Engineer: The site on this target, a dinitrogenase iron-molybdenum cofactor protein from an unclassified Methanoregula, mixes charged loops with exposed hydrophobic side chains. How does an 81-residue minibinder cover the greasy parts while satisfying the charges?

The target sequence is: MKICITARGKTLDSAFERHFARTPFFIFYDTETRKSEAILNGFVISDTRIGQNAVRLLKNNGLDAVITGEIGENARALLTGANIALHLFSDTGTIRQVISEYLKSQEQNALSGTARPT

The starting binder is: QSLFLKIDKETWEKIKKGEEHGLVILRYYLIQLMSNGVISHSEYEILYDFITDLIDGKLNIKEPEVKSKLDKFYDKYIKNQ

Here is the predicted structure of the unmutated complex.
């Protein structure tokens, strides 16, 4: 429903950023409305707990999933505790391409019926 | 909200030394230039990769070509900020 992608710029044509905590932007994308919002990651210019503050931001904005390339162990544990799914993307591309690949993977999982019972 | 980041003299000295904190600030400054329409998309992408390679230790800050590129960035975007 609502997903976050780590990005190098403000638009869906921006390049994907692989680093979670040091990403310059978080792009929030609503898969139902297809609306996006770019959030400047102010924590990048601070020496404080960058990853912890990033996860708190995402929780407070009601994100269901994060798409990023790499993430520290502490930030990963915080995402799990916040019920935010993590999707690792190991390639390069635009935010639009990353969203398209993510949505295809979610559709395929739903059709195969391999989702775990919860 | 517009946090117009300026690069002060002390931060620029850290950047020239290749200090990671200064380089991260420089990349954020570059992102603000793009956001404010000061820099073209193509030049932004080139400089983003250049600064990221410096942060990642893939480029040697002591090489004359690297120093020249930083000095050109200063003259174009920082000197009269």
């Amino acid at each position: 429903m609502k997903i976050c992608i780590t990005a190098r710029g403000k638009t869906l044509d921006s390049a994907f950023e692989r680093h979670f905590a040091r990403t310059p932007f978080f792009i929030f994308y609503d898969t139902e409305t297809r609306k996006s919002e770019a959030i400047l990651n102010g924590f990048v210019i601070s020496d404080t707990r960058i990853g912890q503050n990033a996860v708190r931001l995402l929780k407070n904005n009601g994100l269901d999933a994060v798409i990023t390339g790499e993430i520290g162990e502490n930030a990963r544990a915080l995402l799990t505790g916040a019920n935010i799914a993590l999707h690792l993307f190991s390639d390069t591309g635009t935010i639009r391409q990353v969203i398209s690949e993510y949505l295809k993977s979610q559709e395929q999982n739903a059709l195969s019926g391999t989702a775990r019972p919860t | 909200q517009s946090l117009f980041l300026k690069i002060d003299k002390e931060t620029w000295e850290k950047i020239k030394k290749g200090e990671e904190h200064g380089l991260v600030i420089l990349r954020y400054y570059l992102i603000q230039l793009m956001s404010n329409g000061v820099i073209s998309h193509s030049e932004y992408e080139i400089l983003y990769d250049f600064i990221t390679d410096l942060i990642d230790g893939k480029l040697n800050i002591k090489e004359p070509e690297v120093k020249s590129k930083l000095d050109k960035f200063y003259d174009k975007y920082i000197k009269n900020q």

Analyst: We can compare variants, each against the template, meaning the best design so far. All substitutions are in the binder. The complexes are modeled and the binding outcomes predicted from them, so nothing here is measured.

Engineer: Does R27E/Y28L hold the target more firmly than the starting design does?

Analyst: No, less firmly, by prediction. It reverses a charge and removes an aromatic ring in binder helix 2. Neither design has a reliable pose, so contacts cannot explain the difference.

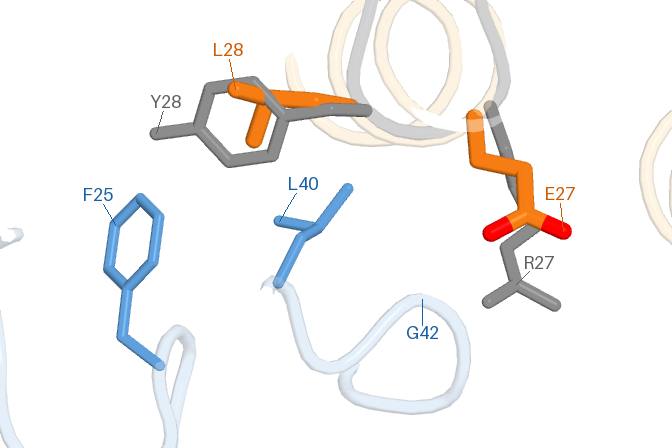
Y28L and R27E near target Phe25, Leu40 and Gly42, with the old binder laid onto the new pose, old side chains gray, new ones orange and target residues blue. Each close-up shows one of several predicted models, with close polar atoms joined by dashes; only those that persist from model to model count as bonds in the text.

Engineer: I'm worried V24H/R27E/S35Y might wreck binding. Should I be?

Analyst: Yes, binding is predicted to worsen. Helix 2 takes the same charge reversal plus two bulkier side chains, and there is no dependable placement to show which matters.

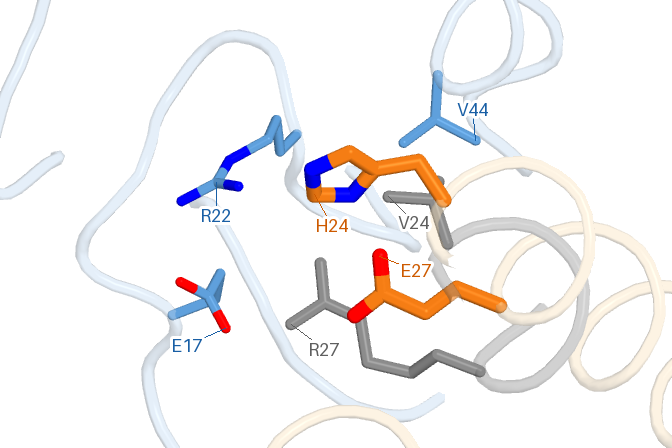
V24H and R27E with target Glu17, Arg22 and Val44.

Engineer: Is Y28F/Y48K expected to keep, gain or lose binding?

Analyst: It is expected to lose binding. Position 28 loses its hydroxyl, while position 48 in helix 3 trades a ring for a flexible cation. The pose remains uncertain.

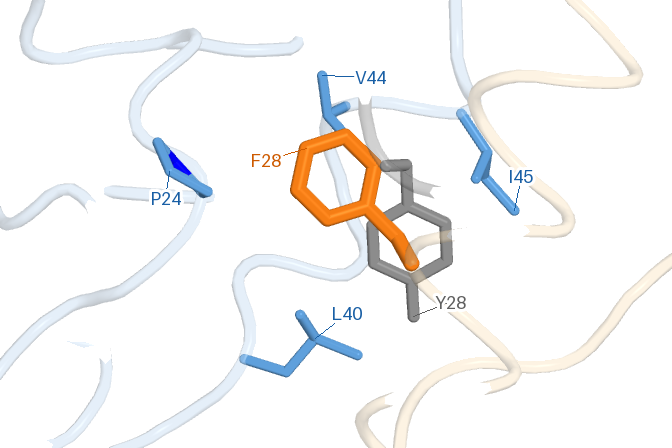
Y28F with target Pro24, Leu40, Val44 and Ile45.

Engineer: If we make R27P/D49N, do we lose affinity?

Analyst: Yes, predicted affinity falls. Proline may distort helix 2, and asparagine removes a negative charge from helix 3, but without a settled pose the cause is open.

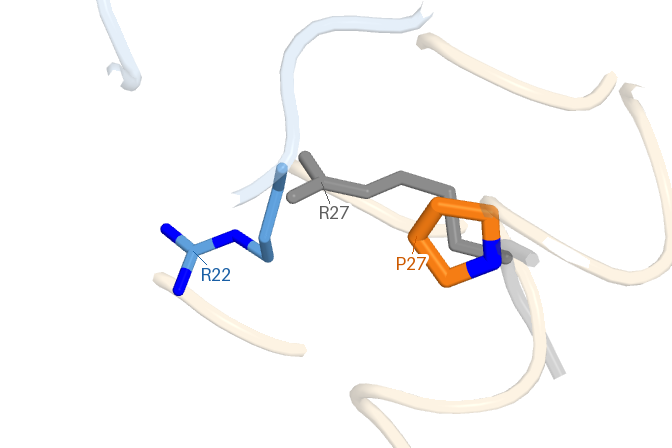
R27P near target Arg22, with the old binder laid onto the new pose.

Engineer: What does E20W/D56K do to binding?

Analyst: It weakens modeled binding. Two acids disappear, replaced by a large ring in helix 2 and a cation in helix 3. Again there are no trustworthy contacts to interpret.

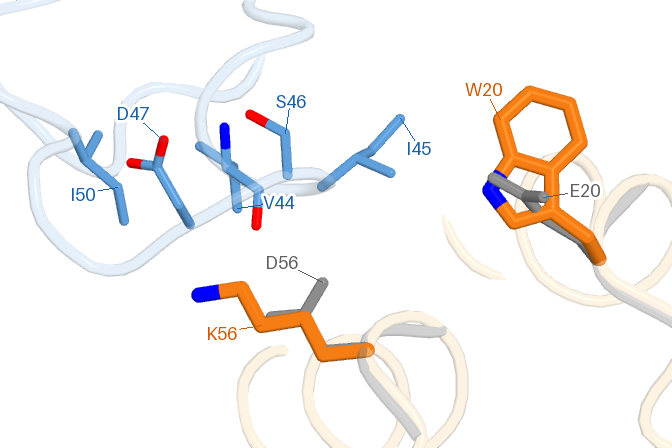
E20W and D56K with target Val44, Ile45, Ser46, Asp47 and Ile50, the old binder laid onto the new pose.

Engineer: Is the Y28L/Y48Q variant a stronger binder?

Analyst: No, it is predicted to be weaker. Replacing both tyrosines may remove useful packing surface, though the placement is too unsure to confirm that. The starting design remains the template.

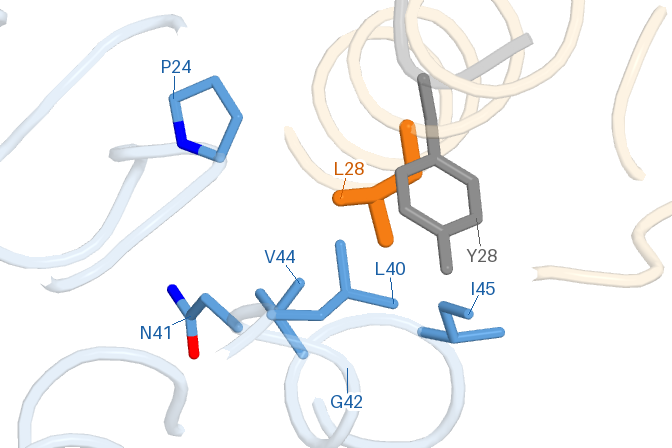
Y28L with target Pro24, Leu40, Asn41, Gly42, Val44 and Ile45.

Engineer: Does H21K/D49Q leave the target bound more firmly?

Analyst: Yes, more firmly in the predictions, and a defined pose appears. Binder Lys21, in helix 2, forms a salt bridge with Asp47 in a target loop, while binder Gln49 hydrogen-bonds to target Arg8. Lysine is longer and more reliably charged than histidine, which plausibly suits the aspartate, but this variant alone cannot divide the credit. It becomes the template.

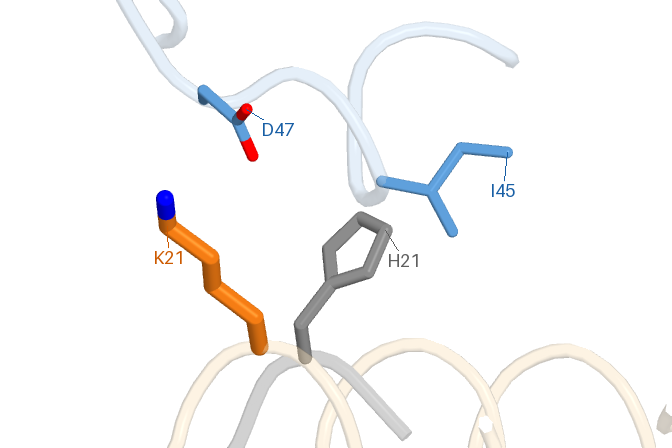
H21K with target Ile45 and Asp47.

Engineer: Should I worry that Q49D might wreck binding?

Analyst: No, it is predicted to enhance it. The hydrogen bond to target Arg8 becomes a salt bridge, and a carboxylate is probably the better partner for that positive side chain. Elsewhere, binder Tyr28 gains contact with target Gly42, and binder Val24 loses its packing against target Ile45. This is the new template. It differs from the start only by H21K, which isolates the lysine as beneficial.

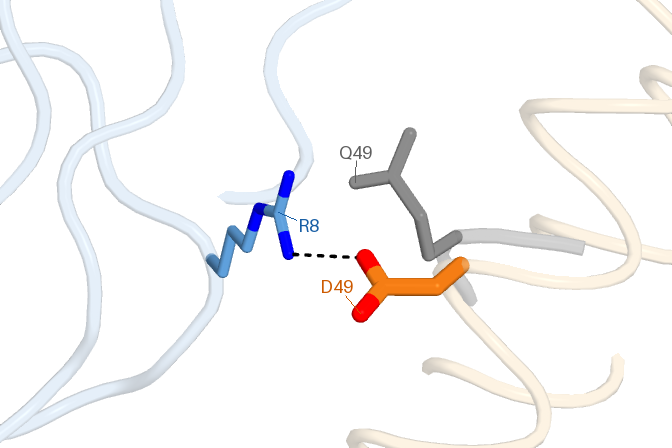
Q49D with target Arg8.

Engineer: Should Y48M/D49W keep, gain or lose binding?

Analyst: It is expected to lose a great deal. In the template, Tyr48 rests against target Arg8 and Pro24 and hydrogen-bonds to target Glu17, beside the salt bridge from binder Asp49. Methionine lacks the hydroxyl and tryptophan lacks the charge, which may be why the pose becomes unreliable.

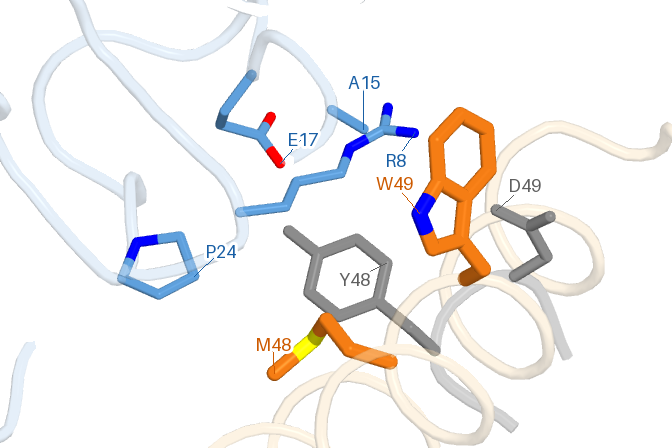
Y48M and D49W with target Arg8, Ala15, Glu17 and Pro24.

Engineer: Do we lose affinity with Y44E/Y48R/D49T?

Analyst: Yes, computed affinity falls sharply. Binder Tyr44, also in helix 3, normally hydrogen-bonds to the backbone of target Arg8, so all three substitutions alter partners of that arginine. A cation at binder position 48 might also repel it. No clear pose survives.

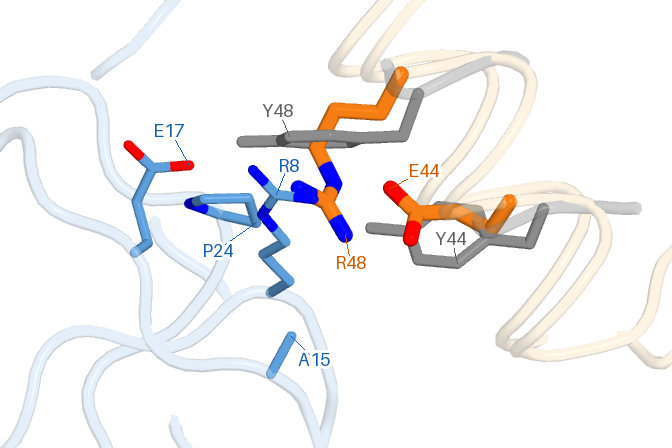
Y48R and Y44E with target Arg8, Ala15, Glu17 and Pro24, the variant laid onto the template's pose.

Engineer: How does Y28F/I39P/Y44L affect binding?

Analyst: It greatly weakens predicted binding. Binder Phe28 keeps tyrosine's contacts with target Leu40, Val44 and Ile45 but loses the one with Gly42. Binder Leu44 cannot make the hydrogen bond to target Arg8, and loop position 39 has no lasting contact before or after.

The binder also shifts. Its Met34 leaves target Phe25, its Ser35 loses a backbone hydrogen bond with target Lys10, and its Glu45 loses a salt bridge with target Arg8. New contacts with target Glu17, His19 and Arg22 apparently do not compensate.

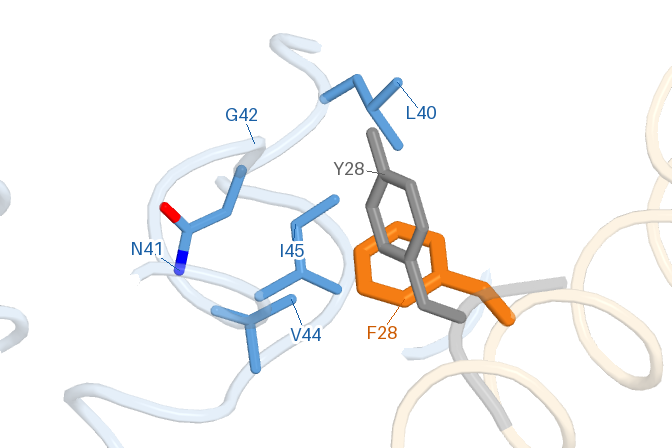
Y28F with target Leu40, Asn41, Gly42, Val44 and Ile45.

Engineer: Does L5I/M34L make a stronger binder?

Analyst: No, a weaker one, as modeled. Binder loop position 5 only grazes target Ile45 either way. In helix 2, Leu34 lies against target Phe25 as methionine does and adds a backbone hydrogen bond with target Lys10, while binder Tyr44 gains packing against target Arg8. These contacts do not explain the loss.

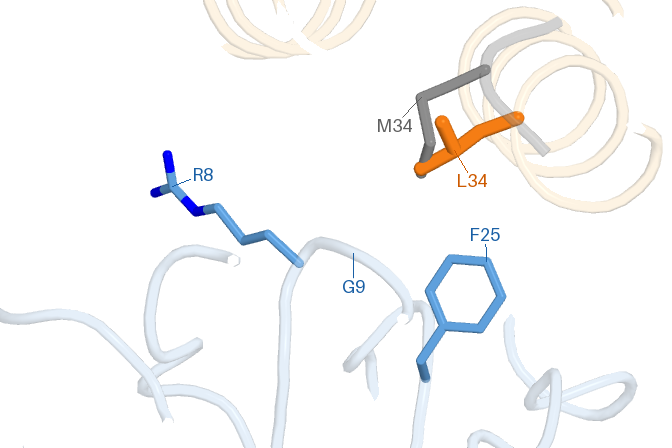
M34L with target Arg8, Gly9 and Phe25.

Engineer: Is the target held more firmly with V24S/Y44F/Y48F?

Analyst: No, far less firmly, by prediction, and the pose turns uncertain. Binder Val24 only brushes target Arg22 and Val44. The phenylalanines keep the rings but lack the hydroxyls that reach the target's Arg8 backbone and Glu17. That suggests those hydrogen bonds matter, although the serine may share the blame.

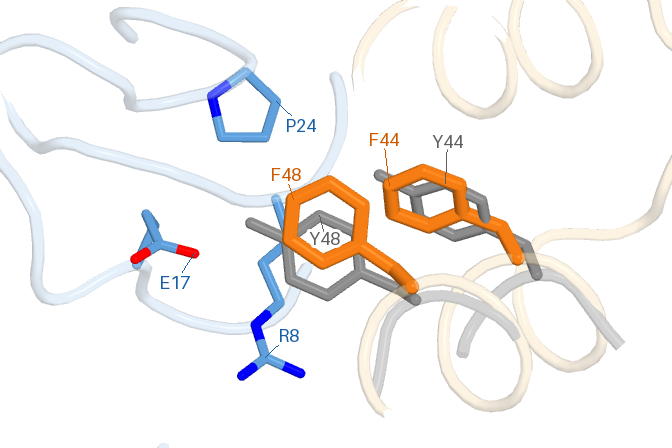
Y48F and Y44F with target Arg8, Glu17 and Pro24, the variant laid onto the template's pose.

Engineer: I'm worried about Y48L on its own. Should I be?

Analyst: Yes, binding is predicted to worsen greatly, with no dependable pose. Leucine cannot hydrogen-bond to target Glu17 and offers less surface to target Arg8 and Pro24. This template seems to rely on those tyrosine contacts.

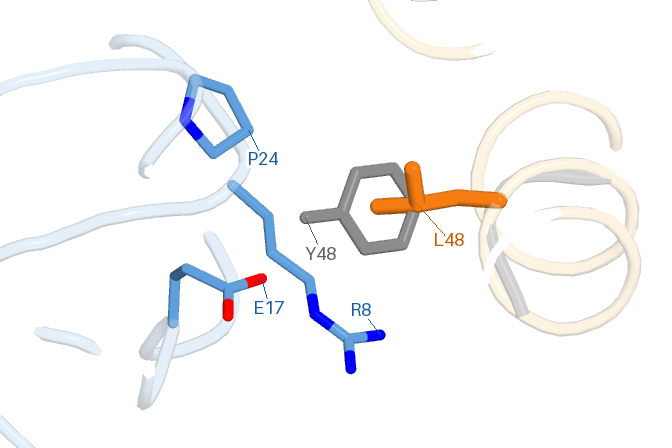
Y48L with target Arg8, Glu17 and Pro24, the variant laid onto the template's pose.

Engineer: Would D56S keep, gain or lose binding?

Analyst: It is expected to lose binding. Neither aspartate nor serine here contacts the target consistently, so the contacts offer no explanation. A weaker long-range attraction to the target's arginines is one possibility.

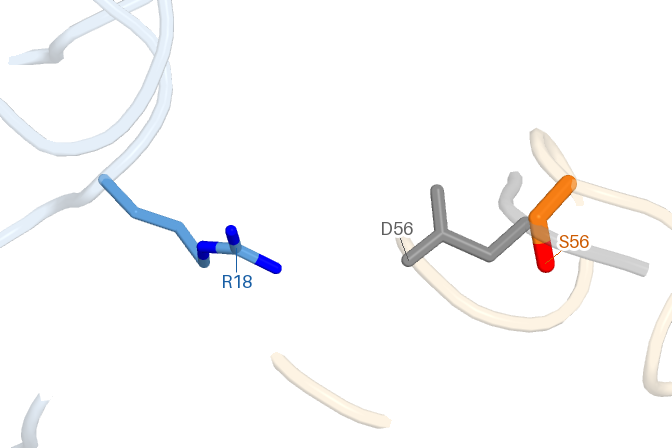
D56S with target Arg18.

Engineer: If we make V24R/M34Y/Y48L, do we lose affinity?

Analyst: No, predicted affinity rises greatly. Where valine makes only glancing contact, binder Arg24 hydrogen-bonds to the backbone of target Val44 and Ser46, a job suited to a long hydrogen-bond donor. Binder Tyr34 keeps methionine's contact with target Phe25 and spreads onto target Gly9 and Lys10. Binder Leu48 retains only the packing against target Arg8.

Elsewhere, binder Ile31 gains contact with target Leu40, and binder Arg27 hydrogen-bonds to the backbone of target Arg22, though this brings like charges close. Since Y48L alone is harmful, one or both of the other substitutions presumably offset that loss or make leucine acceptable. All three carry forward into the template.

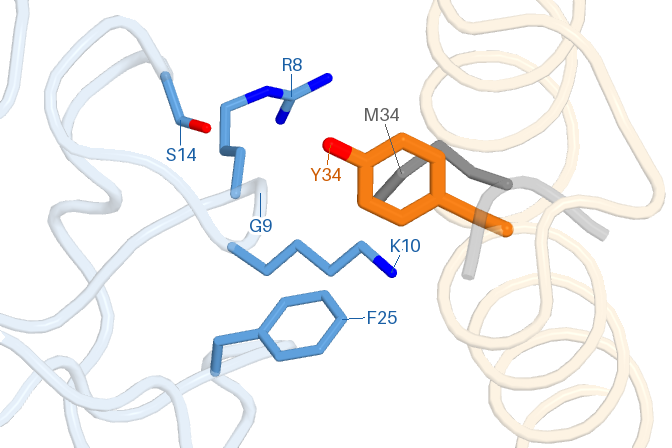
M34Y with target Arg8, Gly9, Lys10, Ser14 and Phe25.

Engineer: What does Y34S/D56Q do to binding?

Analyst: It severely weakens modeled binding, and the placement becomes unreliable. Serine is probably too small to replace tyrosine across target Gly9, Lys10 and Phe25. In this template, binder Asp56 forms a salt bridge with target Arg22, which neutral glutamine cannot reproduce. Either loss could contribute.

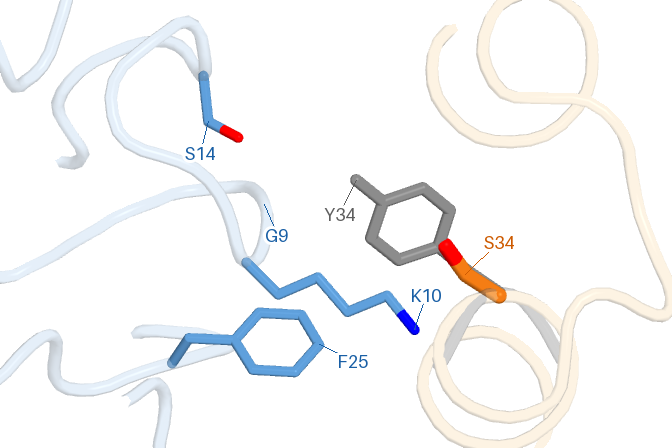
Y34S with target Gly9, Lys10, Ser14 and Phe25, the variant laid onto the template's pose.

Engineer: Is R24E/Y44F/T52R a stronger binder?

Analyst: No, it is predicted to be far weaker, with no settled pose. Binder Glu24 and Phe44 cannot donate the hydrogen bonds that arginine and tyrosine offer the target's backbone. Binder Thr52, in helix 3, lightly touches target Arg22, so an arginine there may add repulsion.

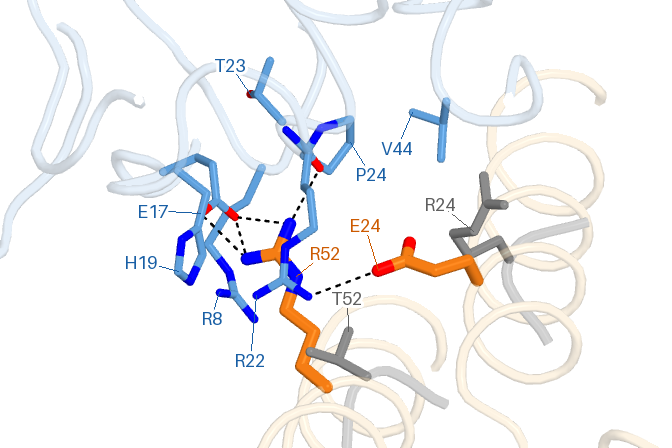
T52R and R24E with target residues including Arg8, Glu17, His19, Arg22 and Val44.

Engineer: Which design comes out best overall?

Analyst: The one carrying H21K/V24R/M34Y/Y48L relative to the start. Its predicted binding is far better, and its interface is modeled with confidence. Its sequence is: QSLFLKIDKETWEKIKKGEEKGLRILRYYLIQLYSNGVISHSEYEILLDFITDLIDGKLNIKEPEVKSKLDKFYDKYIKNQ

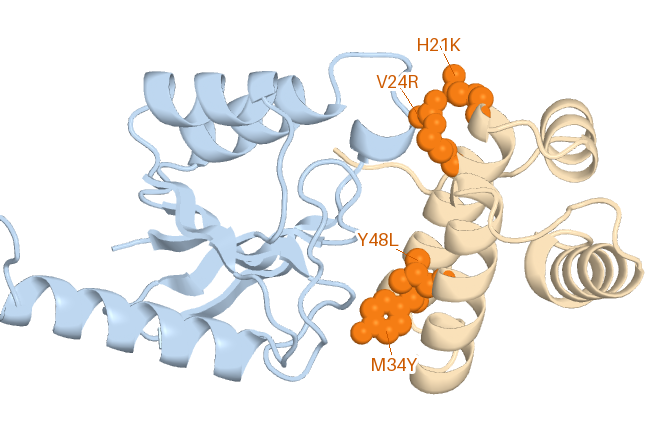
The whole final complex, with the target pale blue, the binder pale orange and side chains that differ from the start as orange spheres.

Engineer: So what does this target want from a binder?

Analyst: The predictions favor a helix 2 with a hydrophobic center and polar anchors. Binder Tyr28 covers target Leu40, Gly42, Val44 and Ile45, while binder Ile31, Tyr34 and Ser35 gather around target Phe25. Binder position 21 favors a cation for target Asp47. A long donor at 24 and a broad aromatic at 34 do well together, although their separate shares are unknown.

On helix 3, the predictions favor surrounding target Arg8, with binder Tyr44 bonding to its backbone, Glu45 and Asp49 pairing with its charge, and position 48 packing against it. Binder Asp56 supplies an acid for target Arg22.

They argue against neutralizing binder positions 49 or 56, and against leucine at 48 without the accompanying changes at 24 and 34. On evidence from combined substitutions only, they also disfavor replacing binder Arg27, Tyr28 or Tyr44, shrinking Tyr34, or placing an acid at 24.